# An antibody Fv against an Iodobacter WGR domain

The target is a WGR domain-containing protein from Iodobacter, and the sequence used here may be just one domain of it.

Target: MAKKLSEEHQQLLDQLQSARCIEWHSIDPSRNRFRFYIIECLPADLFGMLELTIRNGRIGHVSANKPRCLVVVESVQEQVTAMRKECARRLKHGYMPVIVHQ

Starting Fv: VH: EVQLVESGGGLIQPGGSLRLSCSASEFTLSDNFMTWVRQAPGKGLEWVSIILPYGDTQYADSVKGRFSISRDDSRNTLYLQMNSLRAEDTAVYYCARINLSKSSPFYHYTIDIWGQGTMVTVSS VL: QSALTQPPSASGSPGQSVTISCTGTRSDVVLYSYVSWYQQHPGKAPKLIISEDSKRPSGVPARFSGSKSGNRASLTVSGLQTEDEADYYCSSLETRTLIWVFGTGTKVTVL

The two are predicted to dock like this:
């Protein structure tokens, strides 16, 4: 059962709803946690399908981080909805945005 | 006051080795991202290396394999071990702190505290 | 061969404005990153004057402003004063890997 988002988190999700790519960081030195999470809305492919991809790993680690498909949808509205859902999940897991590409 | 003080610079021949030290006061060095930045005489700033809390490191290509960043948490001191020195390594070396600020709702990284620098000259 | 290019010099008389550009050789160093600016007086360490493209840290005079449009960031010094004579560097960070890039630097002269 998903927890409710705070009013601050709801405002942030509204600010981010037009983003095409967001890099998130989760920093907790007391737990040796230095994580990044990149969510990207890809443009439509030759068949009109829209992909949402993710990359994640430890901040500062330069080894290859392969993007992977989170979901493929048929419309921009579905892609925006999937993006918002994944952003909400990042906030619940203690991430904050660092860079936003519109 | 929050302060960084570098030491250990000097004159060295090509191929030699030198270790720079950077003492931090009024903050815990191991809780922070720390970096070295250098500046050749009359030239611009060049990033050299970074160390994260818990010890992960990154290096500029120009020094990779020759330089090693480290720290001693008990002495609150950052180090830069420089080996196989070349004439192009001649520079003032700055120790600096990377600040991770929350400018709600975002994280932002900046270099907010710089030491005074220590001069390294690599010459025959 | 920095990925951030600045003009080597700029000048103005007291009270005038000077604008310094910072252009990425690739789009991911300006357009898809945050730019910061550092001021360096001769013989001194650099000092942060603009972060996050346009924010002034506490204690930095309001005559310093930053902006970004496309792959170009700009620092403007308005109401130029003699103490503004210094070198200025833009900087960008690749946040995933923590690799930093500094611009080529601009010497500002107050006439």
């Amino acid at each position: 059962m998903a927890k409710k988002l705070s009013e601050e988190h709801q405002q942030l999700l509204d600010q981010l709803q037009s983003a095409r790519c967001i890099e998130w960081h989760s920093i907790d030195p007391s737990r040796n946690r230095f994580r990044f999470y990149i969510i990207e809305c890809l443009p439509a492919d030759l068949f009109g399908m829209l992909e949402l991809t993710i990359r994640n790993g430890r901040i500062g680690h330069v080894s290859a981080n392969k993007p992977r498909c989170l979901v493929v949808v048929e419309s921009v509205q579905e892609q925006v909805t999937a993006m918002r859902k994944e952003c909400a999940r990042r906030l619940k897991h203690g991430y904050m945005p660092v860079i936003v590409h519109q | 006051e929050v302060q960084l003080v570098e030491s250990g610079g000097g004159l060295i021949q090509p191929g030699g080795s030198l270790r720079l030290s950077c003492s931090a006061s009024e903050f815990t060095l191991s809780d922070n991202f720390m970096t070295w930045v250098r500046q050749a005489p009359g030239k611009g700033l060049e990033w050299v290396s970074i160390i994260l809390p818990y010890g992960d490191t990154q290096y500029a290509d120009s020094v990779k394999g020759r330089f090693s960043i480290s720290r001693d948490d008990s002495r609150n001191t950052l180090y830069l071990q420089m080996n196989s020195l070349r004439a192009e390594d001649t520079a003032v070396y700055y120790c600096a702190r990377i600040n991770l600020s929350k400018s709600s709702p975002f994280y932002h990284y900046t270099i907010d505290i710089w030491g005074q620098g220590t001069m390294v000259t690599v010459s025959s | 061969q920095s990925a951030l290019t600045q003009p080597p010099s700029a000048s103005g008389s007291p009270g005038q404005s000077v604008t310094i550009s910072c252009t990425g050789t690739r789009s991911d160093v300006v357009l898809y990153s945050y730019v910061s600016w550092y001021q360096q007086h001769p013989g001194k360490a650099p000092k942060l004057i603009i972060s996050e493209d346009s924010k002034r840290p506490s204690g930095v005079p309001a005559r310093f402003s930053g902006s970004k449009s496309g792959n170009r960031a700009s620092l403007t010094v308005s109401g130029l004063q003699t103490e503004d004579e210094a070198d200025y560097y833009c900087s960008s960070l690749e946040t995933r890997t923590l690799i930093w890039v500094f611009g080529t630097g601009t010497k500002v002269t107050v006439l």

The site lies mostly on strands, where the target's I27, F34 and M96 to V100 offer largely nonpolar surface beside E23, H25, R55 and R58. Loops and a helix bearing L12 border it. Binder residues are marked VH or VL, all others are the target's, and numbering is sequential along each chain.

Every structure, and every gain, loss or tie below, is a computed estimate rather than a measurement. Each variant is compared with the baseline, the best design up to that point.

## The heavy-chain loops

Bearing the VH Y54S substitution, the binder is predicted to bind more strongly. In CDR-H2, the tyrosine lies against N32 and F34, while serine keeps only the F34 contact. A large ring is apparently unnecessary here and may crowd the target's loop. This variant becomes the baseline.

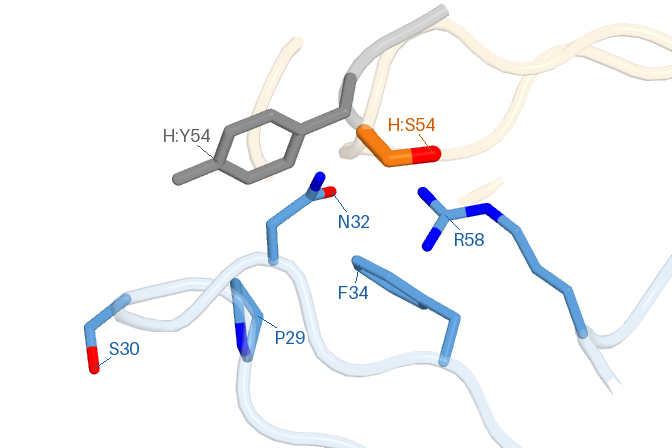
VH Y54S near N32 and F34, with the old side chain gray, the new one orange and target residues blue. These views use one predicted model apiece and draw its polar contacts as dashes; the text follows the consensus of the predictions, so the two can differ.

The computed outcome of VH Y107I with VL L93I is a gain in binding. In CDR-H3, isoleucine gives up the tyrosine's contacts with I27 and V98 but retains H25, M96 and the backbone hydrogen bond with P97. Its β-branched side chain may favor an extended backbone beside that strand. VL 93 makes no lasting target contact in either form, but neither substitution is tested alone, so the credit cannot be divided. Both are carried forward.

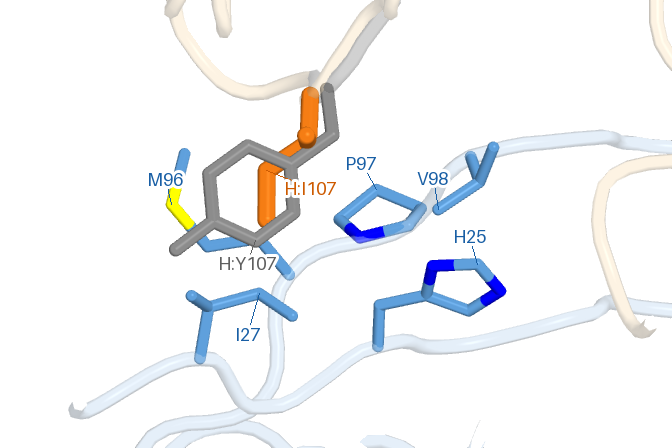
VH Y107I among H25, I27, M96, P97 and V98.

Once VH P105G is made, the modelled interaction is strengthened. Proline rests on L12, whereas glycine only grazes L12, M96 and P97, and neighboring VH F106 now reaches L12. Removing the rigid ring plausibly lets CDR-H3 settle the phenylalanine against the helix. The glycine joins the baseline.

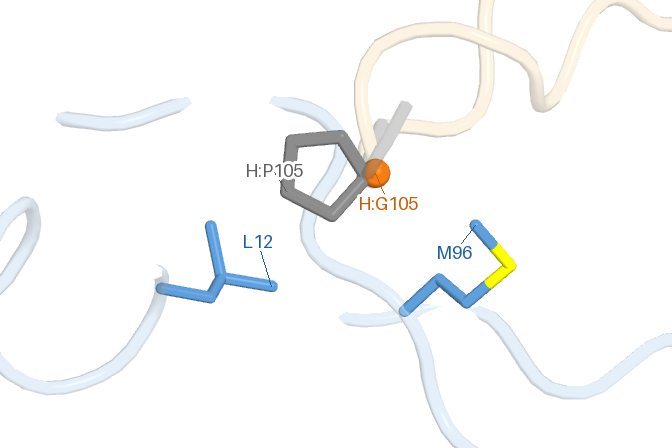
VH P105G beside L12 and M96.

VH P53I probably does not alter predicted affinity. Isoleucine keeps the proline's contact with F34 and adds P29. Elsewhere VH I107 gains V98, but VH F33 loses F34, so the changes may cancel. Proline stays.

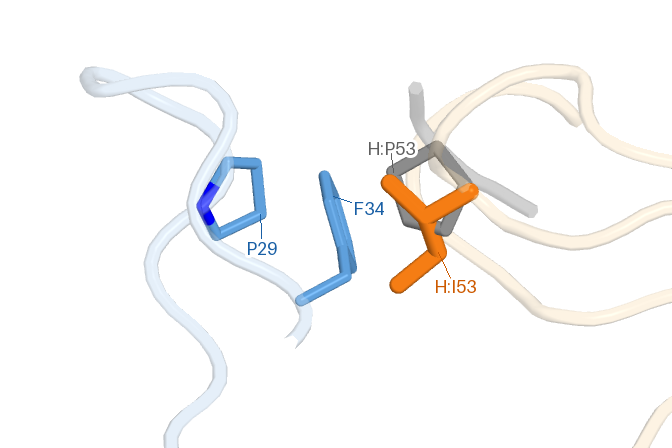
VH P53I next to P29 and F34.

## The light-chain edge and CDR-H2

With VL Y32K and VL L98N, predicted binding weakens. Lysine moves from the tyrosine's partner, H101, to V100 and Q102, and asparagine loses the leucine's hold on I59. VL Y34, T95 and R96 also shed packing contacts, while the heavy chain picks up I59 and V98. Replacing a nonpolar partner for I59 with an amide is a plausible cost, though the lysine could also be responsible. Both are discarded.

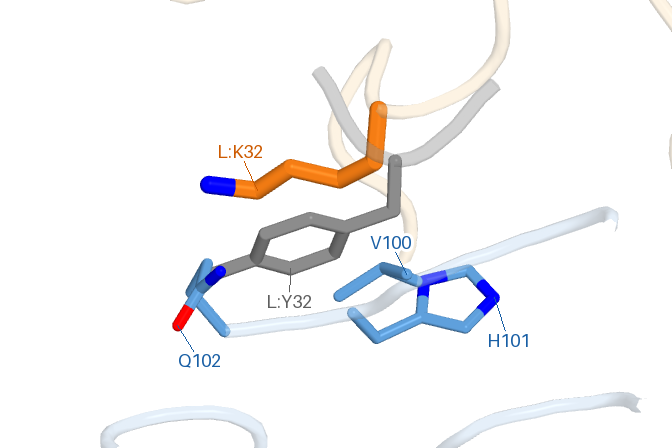
VL Y32K near V100, H101 and Q102, with the old binder laid onto the new pose.

Carrying VL Y32V, the binder forms a modelled interaction that matches the baseline's. The shorter valine merely brushes I99 and H101, and VL S33 replaces VL Y34 against I99. The tyrosine's packing on H101 therefore seems dispensable. The baseline stands, as it does after any tie.

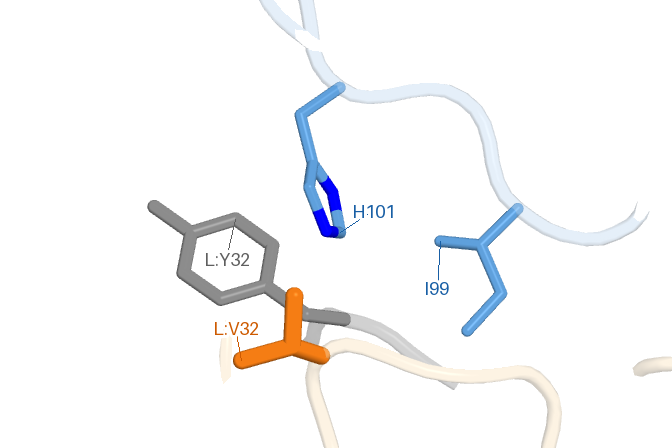
VL Y32V beside I99 and H101.

Bearing VL V30G, the binder is expected to bind with unchanged strength. Neither residue stays in contact with the target. The I99 contact again passes from VL Y34 to S33, and VL R96 gains I38 while losing its backbone hydrogen bond to E23. This edge appears able to rearrange at little cost.

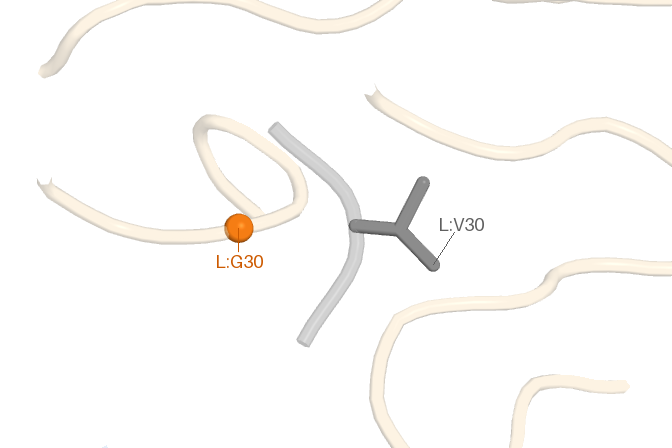
VL V30G, with the old binder laid onto the new pose and no target residue close enough to draw.

The predicted outcome of VH L52Y is no real change in binding. Leucine only skims F34, while the longer tyrosine reaches I59. VH I107 also gains V98 and VL R96 gains I38. The contacts do not explain why this extra packing brings no benefit.

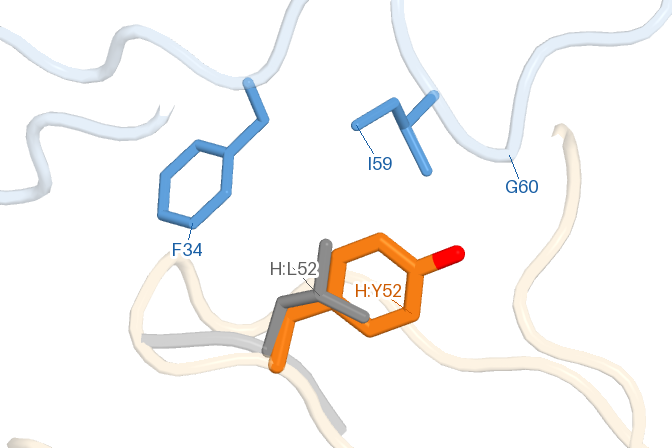
VH L52Y near F34, I59 and G60.

## CDR-L3 and the surface around E23

Once VL T95S and VL R96G are made, the computed interaction is preserved. Serine keeps the hydrogen bond to E23 but, lacking threonine's methyl group, loses V98 and I99. Glycine keeps the backbone bond to E23, gives up F36 and the backbone bond with G60, and removes a positive charge near R55. New heavy-chain packing on R58, I59 and V98 may compensate.

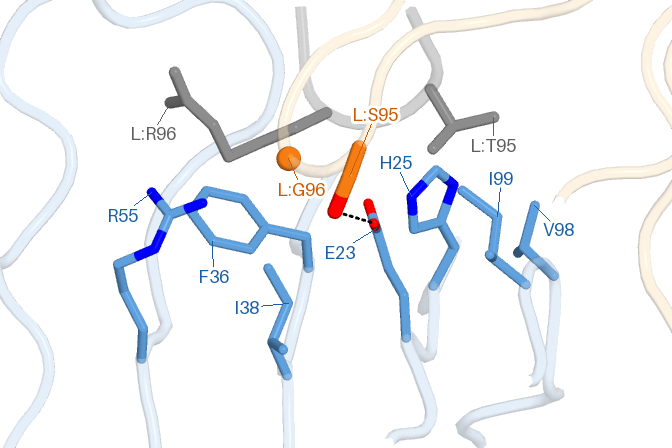
VL T95S and R96G near E23, F36, R55, V98 and I99.

VL R96G alone probably leaves modelled affinity where it is. The same arginine contacts disappear and the same heavy-chain packing appears, while VH Q58 loses its bond to the G60 backbone. Relief from repulsion by R55 may offset the losses. Together, the two variants suggest that neither the arginine side chain nor the threonine methyl is essential.

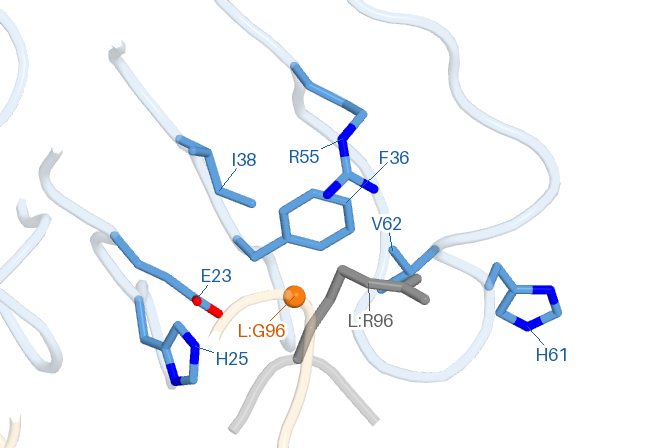
VL R96G near E23, F36, I38 and R55.

## The surface from L12 to F34

With VH F106Y, predicted binding holds steady. Both rings sit against L12, P97, V98 and V100. The added hydroxyl finds no hydrogen-bond partner on the target, so the ring probably does the work.

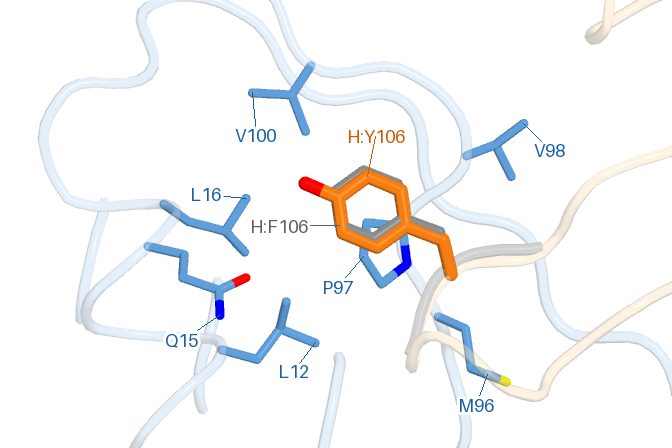
VH F106Y among L12, P97, V98 and V100.

Carrying VH F33L and VH Y109Q, the binder forms a predicted interaction far weaker than the baseline's. The variant cannot be placed reliably on the target, so its contacts are unknown. In the baseline, VH F33 lies against I27 and F34, and VH Y109 both packs against H25 and hydrogen-bonds to it. Leucine and glutamine lack these broad, flat rings, which suggests that at least one ring anchors the interface. The pair cannot show which, and both are discarded.

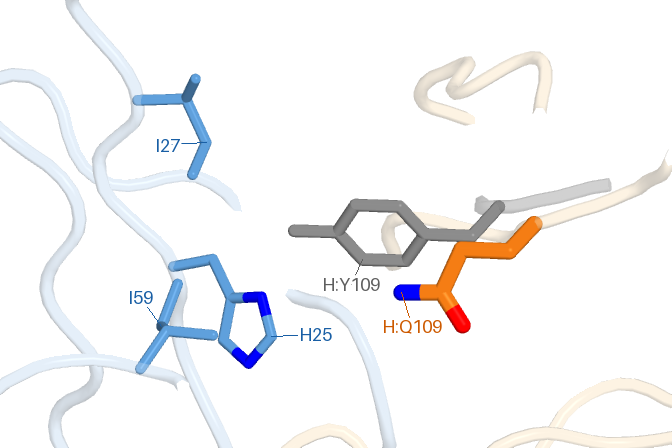
VH Y109Q near H25, I27 and I59, with the variant laid onto the earlier design's pose.

## Around the rim

Bearing VH L52Y and VL L31G, the binder has essentially unchanged predicted strength. Tyrosine again reaches I59, and VL 31 has no persistent target contact before or after. VL Y32 and Y34 release H101 and I99, and VL R96 trades its E23 bond for packing on I38. The tie again suggests a forgiving light-chain edge.

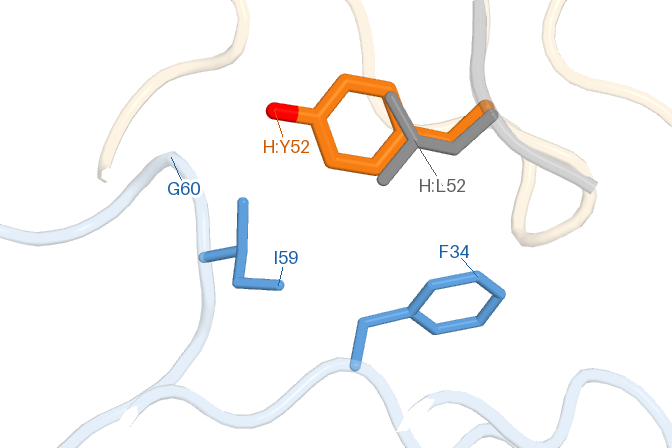
VH L52Y, from the paired variant, near F34, I59 and G60.

The modelled outcome of VH K102R with VL Y32H is no appreciable change in binding. Arginine retains the lysine's packing on M96 and adds a hydrogen bond to the I27 backbone, while histidine makes only glancing contact with I99 and H101. An exposed hydrogen bond competes with water and may add little, although opposing effects cannot be excluded.

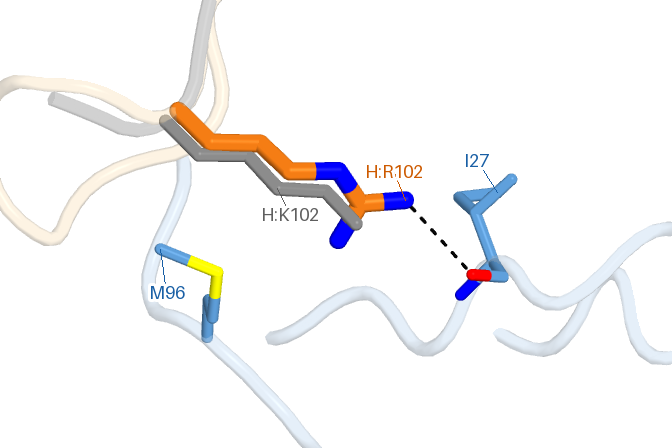
VH K102R beside I27 and M96.

Once VL Y32F is made, the predicted interaction stays at the baseline's level. Phenylalanine still rests on H101, and VL S33 takes over I99 from VL Y34. As with valine, the tyrosine hydroxyl seems unneeded.

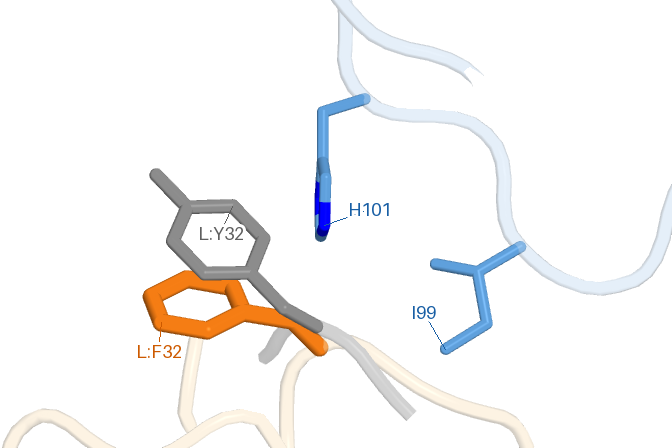
VL Y32F next to I99 and H101.

VL R96K probably makes no difference to computed affinity. Lysine keeps the backbone bond with G60, shifts its packing from F36 to E23 and I38, and forms a salt bridge with E23 in place of the backbone bond. The close approach to R55 also disappears. This looks like a better charge match, and the contacts alone do not explain the tie.

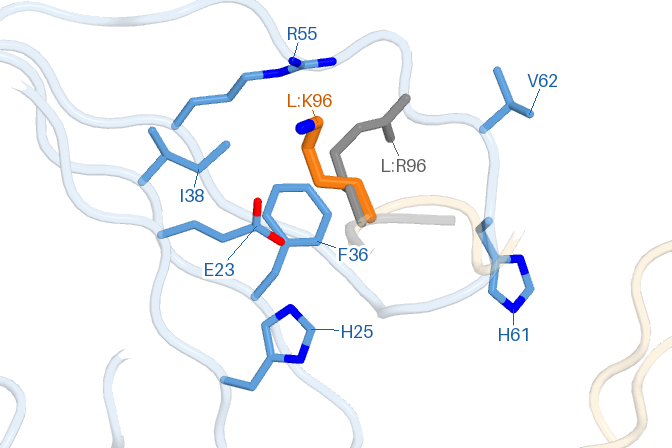
VL R96K near E23, F36, I38 and R55.

## The whole interface

The best design carries VH Y54S, P105G and Y107I with VL L93I. It is predicted to bind far better than the starting Fv, with a confidently modelled interface.

Final Fv: VH: EVQLVESGGGLIQPGGSLRLSCSASEFTLSDNFMTWVRQAPGKGLEWVSIILPSGDTQYADSVKGRFSISRDDSRNTLYLQMNSLRAEDTAVYYCARINLSKSSGFIHYTIDIWGQGTMVTVSS VL: QSALTQPPSASGSPGQSVTISCTGTRSDVVLYSYVSWYQQHPGKAPKLIISEDSKRPSGVPARFSGSKSGNRASLTVSGLQTEDEADYYCSSIETRTLIWVFGTGTKVTVL

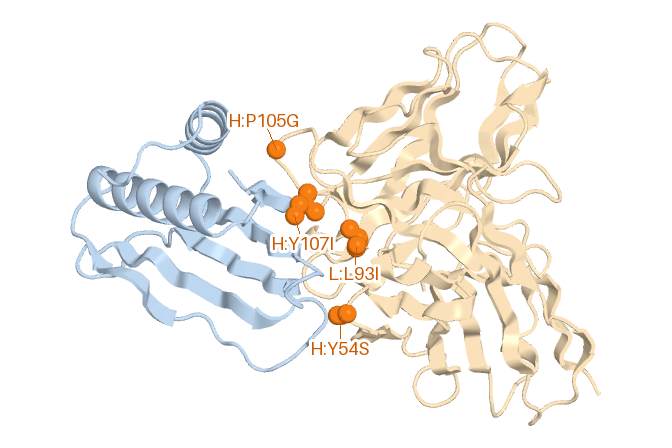
The final complex, with the target pale blue, the binder pale orange and side chains that differ from the start shown as orange spheres.

The predictions favor aromatic coverage of the target's strands: VH F33 on I27 and F34, VH Y109 on H25, and phenylalanine or tyrosine at VH 106 against L12, P97, V98 and V100. They favor small residues at VH 54 and 105, and support isoleucine at VH 107, bonded through its backbone to P97, at least alongside VL I93.

Around this core, the favored design pairs VH D56 with R58, offers E23 a hydroxyl from VL 95 and covers I59 with nonpolar VL L98. VL 96 tolerates arginine, lysine or glycine, and VL 32 accepts aromatic residues or valine. Extra contacts from VH 52 or 53 bring no predicted gain. The models argue against combining lysine at VL 32 with asparagine at VL 98 and, most strongly, against removing the rings at VH 33 and 109 together.